Biochemist: The target is a DUF7674 domain-containing protein from Cytophagales.

Target sequence: MDSKILKTLKEWLPDLIATDSTKSEYEHLKHLAEYCRYPFVKEDQAKAEQIFKIISLLYASGTLHDRNAIENEFLSVLAMDEAPSSLKMHLKAFPEKLKAAYLKTILEN

Starting minibinder sequence: MRRRRLSEDELAEIFASPPRDPARRARKLLLAIAAERFPGITTVEELVAHRDEIFALYDEYVDEYEELAA

Co-folded model of the target and the binder:
């Protein structure tokens, strides 16, 4: 049975996450973060903005478990290998709730 | 009195971080800003409350470094 996070990701991002995927929500969160790092700077800013909006909604509506999963598997991974100019561009695309979560994640690590 | 700004040498070191540790360049700048602007604040929650100022300074420092490197 798919979690709320995984159901939502499969519904809204079927081009990145196959509906029949057997990978965990954690694996998919990590891969979405990796996708946003590189293509966001170079090739598909609109897709990265869409991903950030979806993640922000899941974070705001989620349980503590959901918020921890997003912090540990998406935000932490997004921050890894992050050049300063790349983060500046991400910050322009982040919804306000995600900015706060990102800074919390950075400071805790 | 306003708090000190990061020097050009400090910015150059942060931006030139070795490729072996690239995951820390943006983090290093954010931590350096927090330490310079809010040196008495050690709790994560209190620093996050100042996030708008921290991110505004972050944007300024990135612009300054890119101008110096041009």
């Amino acid at each position: 049975m798919d979690s709320k996070i995984l159901k939502t990701l499969k519904e809204w991002l079927p081009d990145l996450i196959a509906t029949d995927s057997t990978k965990s929500e954690y694996e998919h969160l990590k891969h979405l973060a990796e996708y946003c790092r590189y293509p966001f700077v170079k090739e598909d800013q609109a897709k990265a903005e869409q991903i950030f909006k979806i993640i922000s909604l899941l974070y705001a509506s989620g349980t503590l478990h959901d918020r921890n999963a997003i912090e540990n598997e998406f935000l932490s991974v997004l921050a890894m290998d992050e050049a300063p100019s790349s983060l500046k561009m991400h910050l322009k695309a982040f919804p306000e709730k995600l900015k706060a979560a990102y800074l919390k994640t950075i400071l805790e690590n | 009195m306003r708090r000190r700004r990061l020097s050009e040498d400090e910015l150059a070191e942060i931006f030139a971080s070795p490729p072996r540790d690239p995951a820390r360049r943006a983090r290093k700048l954010l931590l350096a800003i927090a330490a310079e602007r809010f040196p008495g604040i050690t709790t994560v929650e209190e620093l996050v409350a100042h996030r708008d100022e921290i991110f505004a300074l972050y944007d300024e420092y990135v612009d300054e470094y890119e101008e110096l490197a041009a």

Structural biologist: All the structures and binding outcomes here are computed predictions, with no measurements behind them.

Biochemist: The first trial makes R25K and R51Q. Binder Arg25 rests on target Pro84, while Arg51 salt-bridges target Glu96 and touches Ala100. Does the binder now bind more or less avidly?

Structural biologist: Apparently neither; predicted binding is about unchanged. Lys25 still meets Pro84, and Gln51 hydrogen-bonds to Glu96 and the Ala100 backbone, so the salt bridge seems dispensable. The starting design remains the reference, the best so far, on which each trial builds.

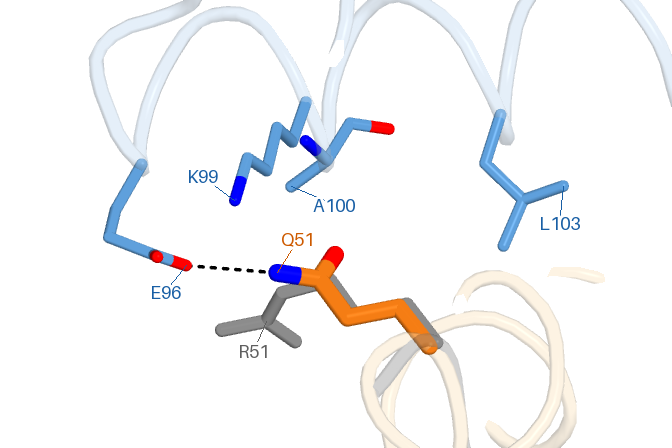
R51Q with target Glu96, Lys99, Ala100 and Leu103, showing the old side chain gray, the new orange and the target's residues blue. Only one of the repeated predictions is pictured each time, with dashes for its possible hydrogen bonds; the text goes by what most predictions agree on, which may be fewer bonds.

Biochemist: Give me a call on F15Y, A26R and F55M. On the target, Phe15 touches Pro84, Ala26 meets Leu87 and the Glu82 backbone, and Phe55 covers Leu91, Lys99 and Leu103. Keep, cut, or indifferent?

Structural biologist: Cut; predicted binding worsens sharply. No reliable pose emerges, so contacts cannot identify the culprit.

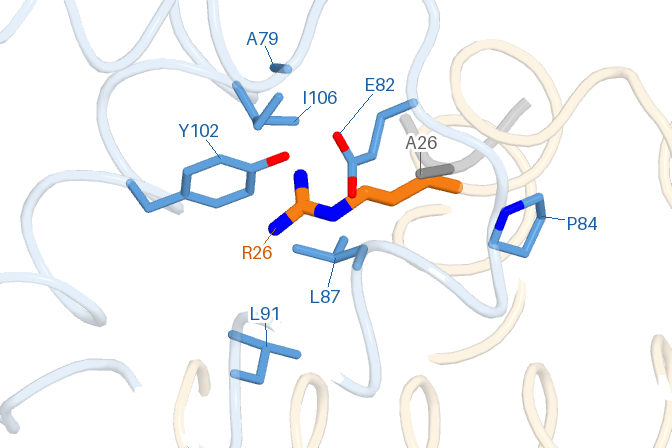
A26R laid onto the reference pose, near target Glu82, Leu87 and Ile106.

Biochemist: Binder Pro22 touches target Asp81, and Val44 lies against target Lys104, Leu107 and Glu108. What is the net effect of P22R, A26I and V44K?

Structural biologist: Essentially none is predicted. Arg22 salt-bridges Asp81 and Ile26 reaches target Ile106, but position 26 loses its backbone hydrogen bond and Lys44 leaves Lys104. Gains and losses may cancel.

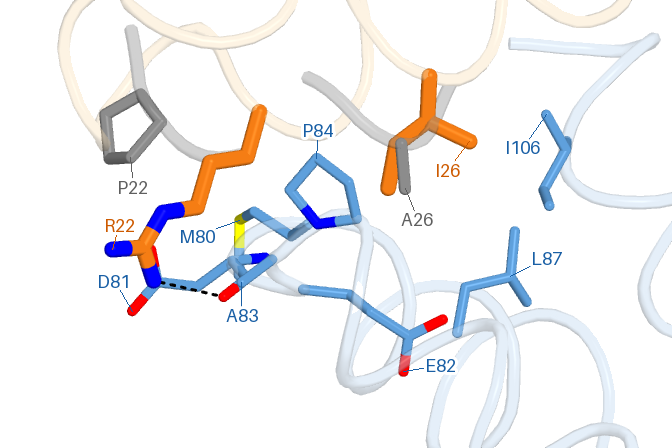
P22R and A26I near target Asp81, Glu82, Leu87 and Ile106.

Biochemist: Do R51E and D59Q push affinity up or down? Binder Arg51 pairs with target Glu96, and Asp59 touches target Lys88.

Structural biologist: Down, by prediction, leaving the pose uncertain. Glu51 might repel Glu96, though the mutations aren't separated.

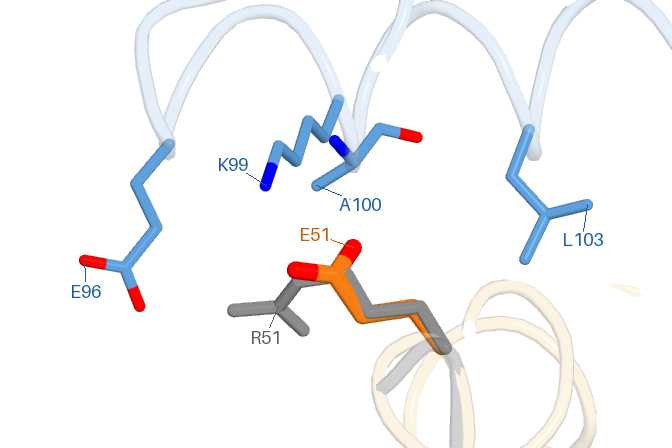
R51E beside target Glu96 and Lys99.

Biochemist: Are R27Y and E66S bad news for binding? Binder Arg27 hydrogen-bonds to the backbones of target Ile106 and Asn109, while Glu66 grazes target Ser85.

Structural biologist: Yes, modelled binding suffers badly. Losing arginine's hydrogen bonds could matter, but there is no dependable pose to confirm that.

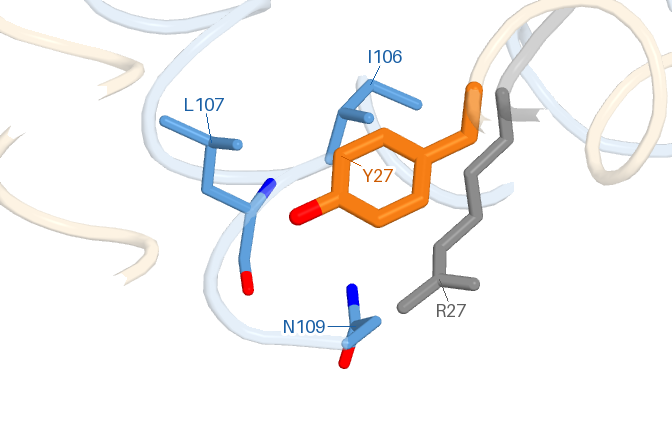
R27Y laid onto the reference pose, beside target Ile106, Leu107 and Asn109.

Biochemist: Binder Arg51 and Asp52 both sit by target Glu96, one attracting it and one sharing its charge. After R51A and D52S, is binding more or less avid?

Structural biologist: More avid, the predictions suggest, and this becomes the reference. Ser52 hydrogen-bonds to Glu96, and Ala51 fits against target Ala100 and Leu103. Binder Leu31, Ile54 and Phe55 gain hydrophobic contacts too. Relieved repulsion and closer packing may both contribute.

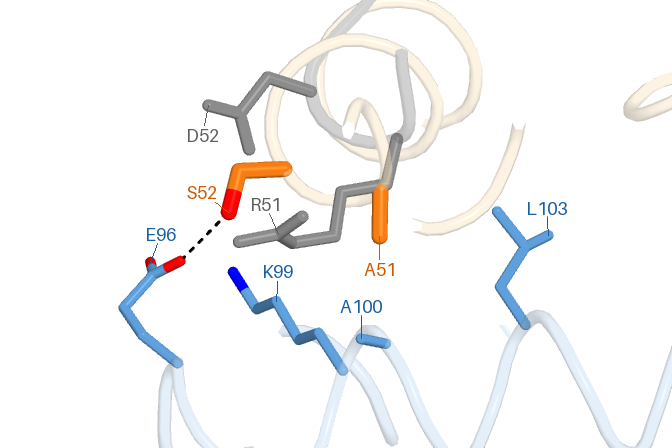
R51A and D52S with target Glu96, Ala100 and Leu103.

Biochemist: Keep or cut A26R, I54L and Y58F? Binder Ala26 skims target residues around Pro84, Ile54 contacts target Leu103, and Tyr58 covers target Pro84 and Leu87, hydrogen-bonding to the proline's backbone.

Structural biologist: Cut; computed binding worsens. Arg26 bonds to the backbones of target Ala79 and Asp81, but Leu54 scarcely reaches Leu103, Phe58 leaves Pro84, and binder Ala23 loses a backbone bond to target Glu82. Perhaps accommodating the long arginine disturbs the fit.

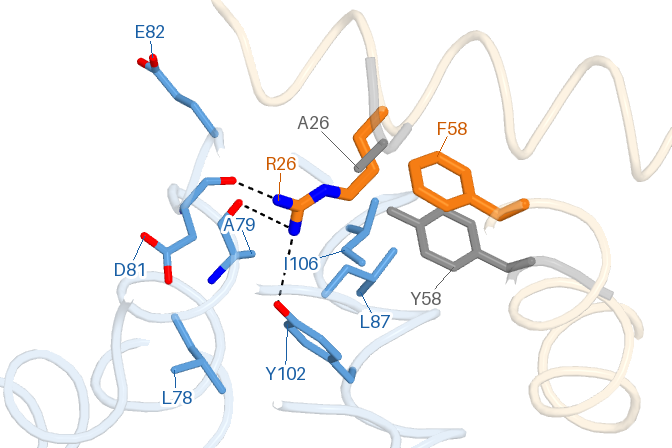
A26R and Y58F with target Ala79, Asp81 and Leu87.

Biochemist: Binder Ala51 and Ile54 both lean on target Leu103. What is the net effect of A51G and I54T?

Structural biologist: A large predicted loss, with no trustworthy pose. Both mutations remove nonpolar surface, and glycine may also loosen the third helix.

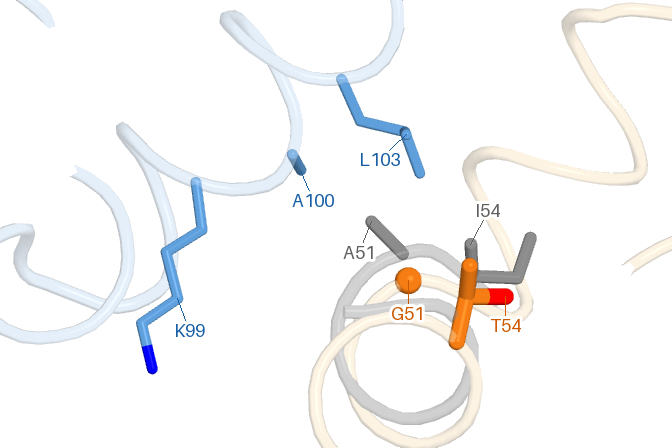
A51G and I54T near target Ala100 and Leu103.

Biochemist: I'd welcome your opinion on R25Q and E45D: affinity up or down? Binder Arg25 touches target Pro84, and Glu45 has no consistent partner.

Structural biologist: Up, in the prediction, so both enter the reference. Gln25 keeps the Pro84 contact, while Asp45 sits near the like-charged target Glu108. These contacts don't explain the gain.

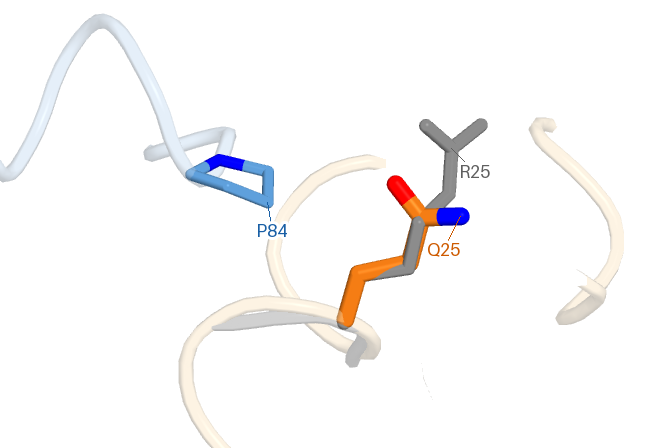
R25Q beside target Pro84.

Biochemist: Are I54A and F55L bad news? Both binder residues contact target Leu103, with Phe55 also reaching Leu91 and Lys99.

Structural biologist: Yes, expected binding falls steeply, and the binder cannot be placed with confidence. Smaller side chains probably underfill this hydrophobic patch, consistent with the earlier losses involving these positions.

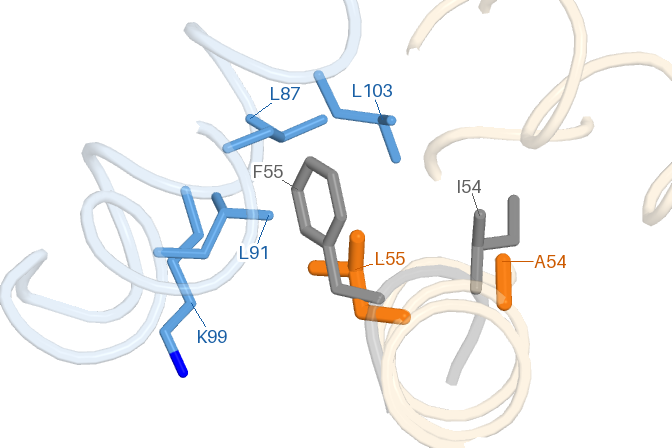
F55L and I54A with target Leu87, Leu91, Lys99 and Leu103.

Biochemist: Binder Leu31 meets target Leu107, Asp63 salt-bridges target Lys88, and Glu66 brushes that lysine and Ser85. After L31F, D63G and E66K, is binding more or less avid?

Structural biologist: Far less avid, as modelled. Phe31 still meets Leu107, but Gly63 loses the salt bridge, although binder Asp59 forms one instead. Removing acids near Lys88 may hurt, as may a helical glycine or the bulkier ring.

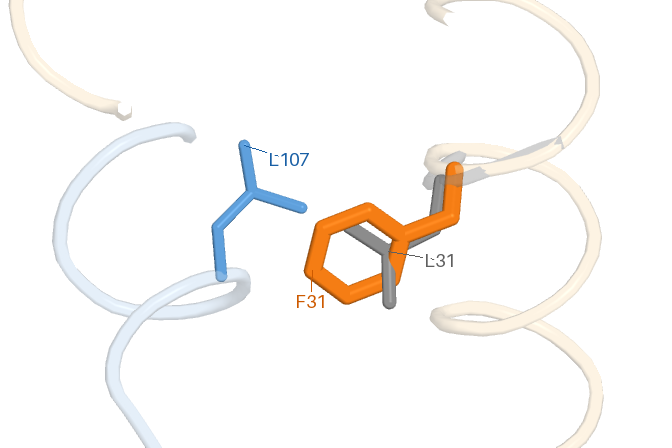
L31F beside target Leu107.

Biochemist: Your call on P22G, A49E and Y58F? Binder Pro22 only skims the target's Asp81 loop, Ala49 has no steady partner, and Tyr58 hydrogen-bonds to target Pro84.

Structural biologist: Indifferent; predicted binding is flat. Phe58 still covers target Pro84 and Leu87, suggesting the hydroxyl is optional.

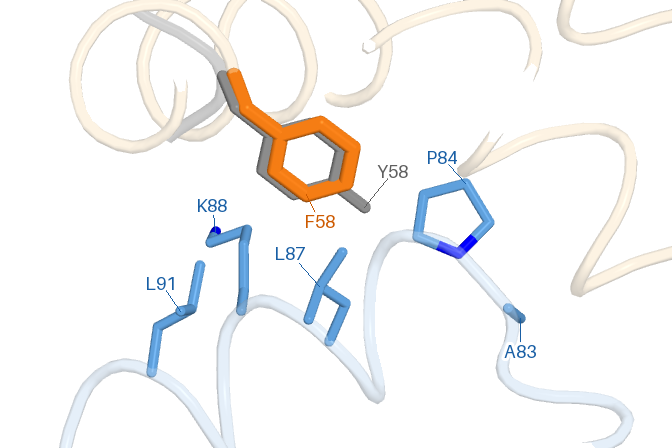
Y58F with target Pro84, Leu87 and Lys88.

Biochemist: Binder Arg27 now bonds to the backbones of target Ile106 and Leu107, and Leu31 rests against the latter. What is the net effect of R27H and L31I?

Structural biologist: No appreciable effect is computed. His27 touches target Ala79 and Ile106 without those bonds, Ile31 hardly reaches Leu107, and binder Leu30 loses packing. The contacts leave this tolerance unexplained.

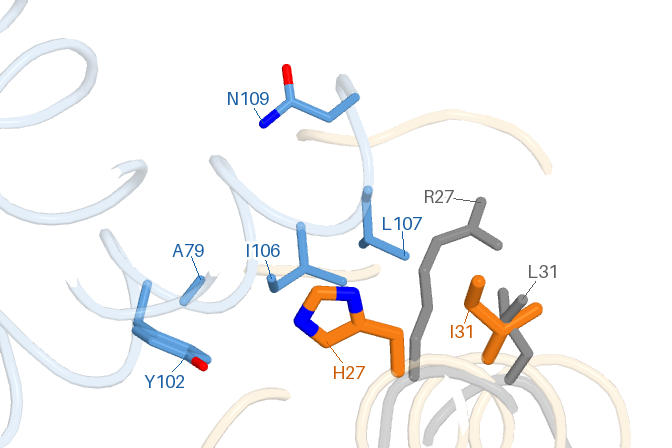
R27H and L31I near target Ala79, Ile106 and Leu107.

Biochemist: Do F15L, A26T and K28D move affinity up or down? Binder Phe15 and Ala26 touch target Pro84, while Lys28 makes no lasting contact.

Structural biologist: Predicted affinity goes up, giving a new reference. Leu15 retains Pro84, and Asp28 has no partner. Thr26 hydrogen-bonds to the target's Glu82 backbone and nestles against Leu87. Threonine's mixed polar and nonpolar character may suit that boundary, though its contribution isn't isolated.

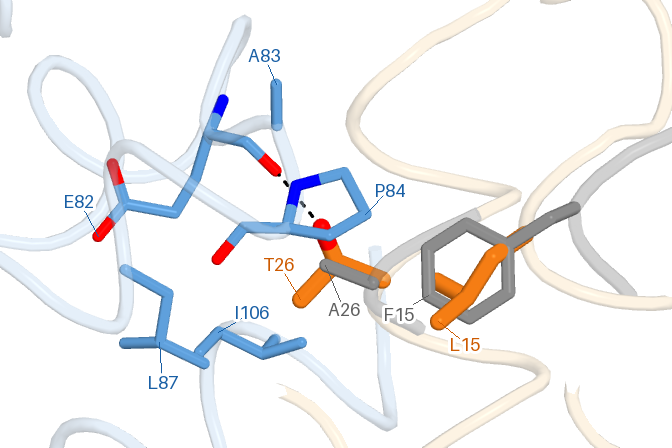
A26T and F15L with target Glu82, Pro84 and Leu87.

Biochemist: Frankly, are L47I, Y58F and D59T bad news? Binder Leu47 grazes target Leu103 and Leu107, Tyr58 bonds to target Pro84, and Asp59 just brushes target Lys88.

Structural biologist: No, good news: modelled binding rises, and all three join the reference. Ile47 settles against Leu107, Phe58 keeps the ring contacts, and Thr59 meets Lys88, which gains a salt bridge from binder Glu66. Snugger packing and that charge pair plausibly help.

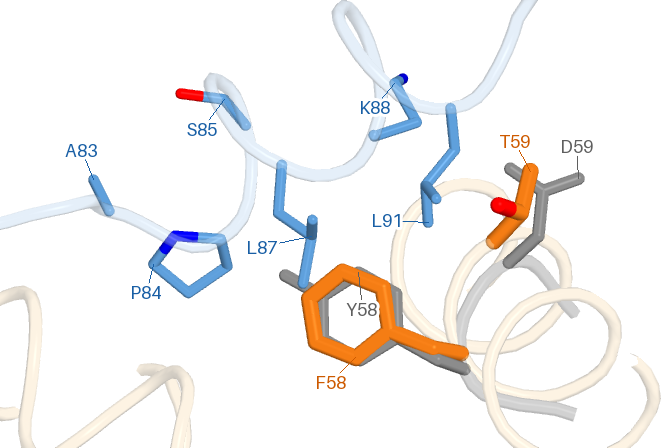
Y58F and D59T with target Pro84, Leu87 and Lys88.

Biochemist: Binder Ala12, in the first helix, and Ser17, in a loop, lack stable target contacts. After A12R and S17G, is binding more or less avid?

Structural biologist: Apparently neither; the prediction hardly moves, probably because the replacements don't engage the target either.

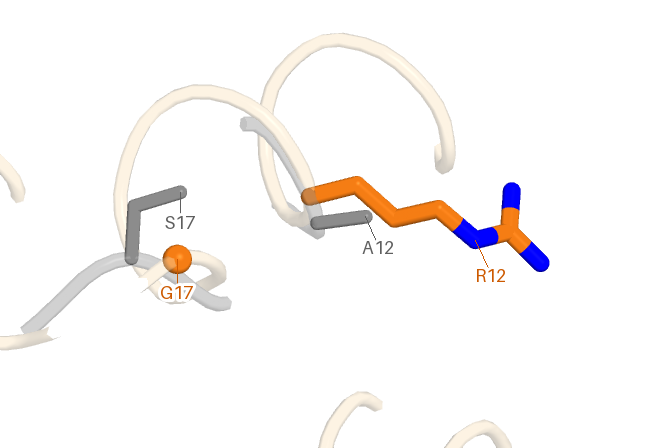
A12R and S17G, with no target residue close enough to draw.

Biochemist: Keep or cut L30Y, L31F and T59W? Binder Leu30 sits among target Leu87, Leu103 and Ile106, Leu31 against target Leu107, and Thr59 against target Lys88.

Structural biologist: Cut; predicted binding is much worse, with no convincing pose. Three larger aromatic side chains may overcrowd the interface.

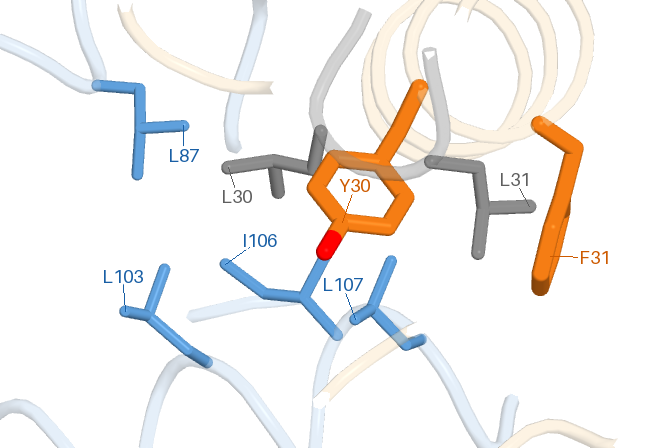
L30Y and L31F with target Leu87, Leu103, Ile106 and Leu107.

Biochemist: What is the net effect of R5P and R20E? Both arginines lie in binder loops without regular target partners.

Structural biologist: No net effect is predicted, presumably because Pro5 and Glu20 also stay off the interface. The reference stands.

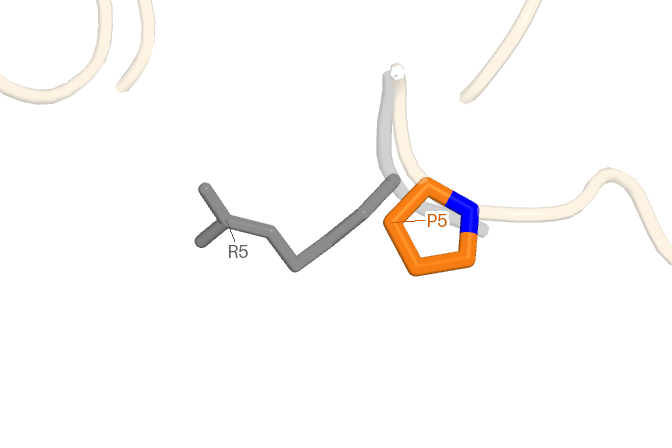
R5P, with no target residue close enough to draw.

Biochemist: Which design is best overall?

Structural biologist: The one carrying F15L, R25Q, A26T, K28D, E45D, L47I, R51A, D52S, Y58F and D59T. It is predicted to bind far better than the start, with a confidently modelled interface.

Its sequence: MRRRRLSEDELAEILASPPRDPARQTRDLLLAIAAERFPGITTVDEIVAHASEIFALFTEYVDEYEELAA

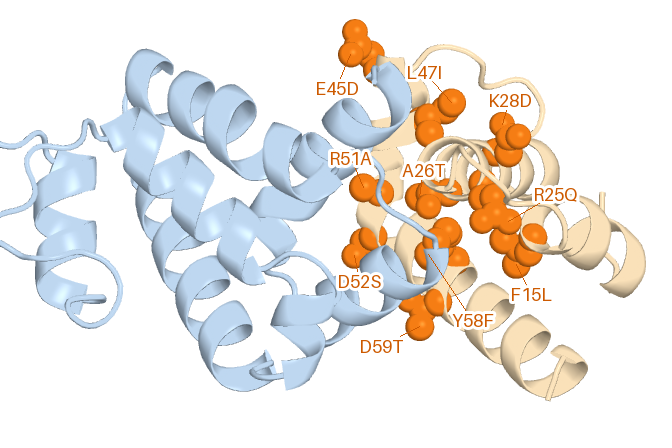
The final complex, with the target pale blue, the binder pale orange and side chains that differ from the start as orange spheres.

Biochemist: So what does this target want from a binder?

Structural biologist: The predictions favor a closely fitted hydrophobic face on the binder's second and third helices. Aliphatic Leu30, Leu31, Val44, Ile47, Val48 and Ile54, with aromatic Phe55 and Phe58, cover target Pro84, Leu87, Leu91, Leu103, Ile106 and Leu107.

Around that face, they favor a small Ala51 and compact hydrogen-bonding side chains: Ser52 for target Glu96, and Thr26 for the target's Glu82 backbone. Binder acids meet the target's lysines, Asp63 and Glu66 pairing with Lys88, and Asp45 with Lys104.

They disfavor shrinking binder positions 54 and 55, putting aromatic rings at 30 and 31, arginine at 26, tyrosine at 27, glutamate or glycine at 51, and removing the acids at 63 and 66. Since every trial combines mutations, each single-position preference remains an inference.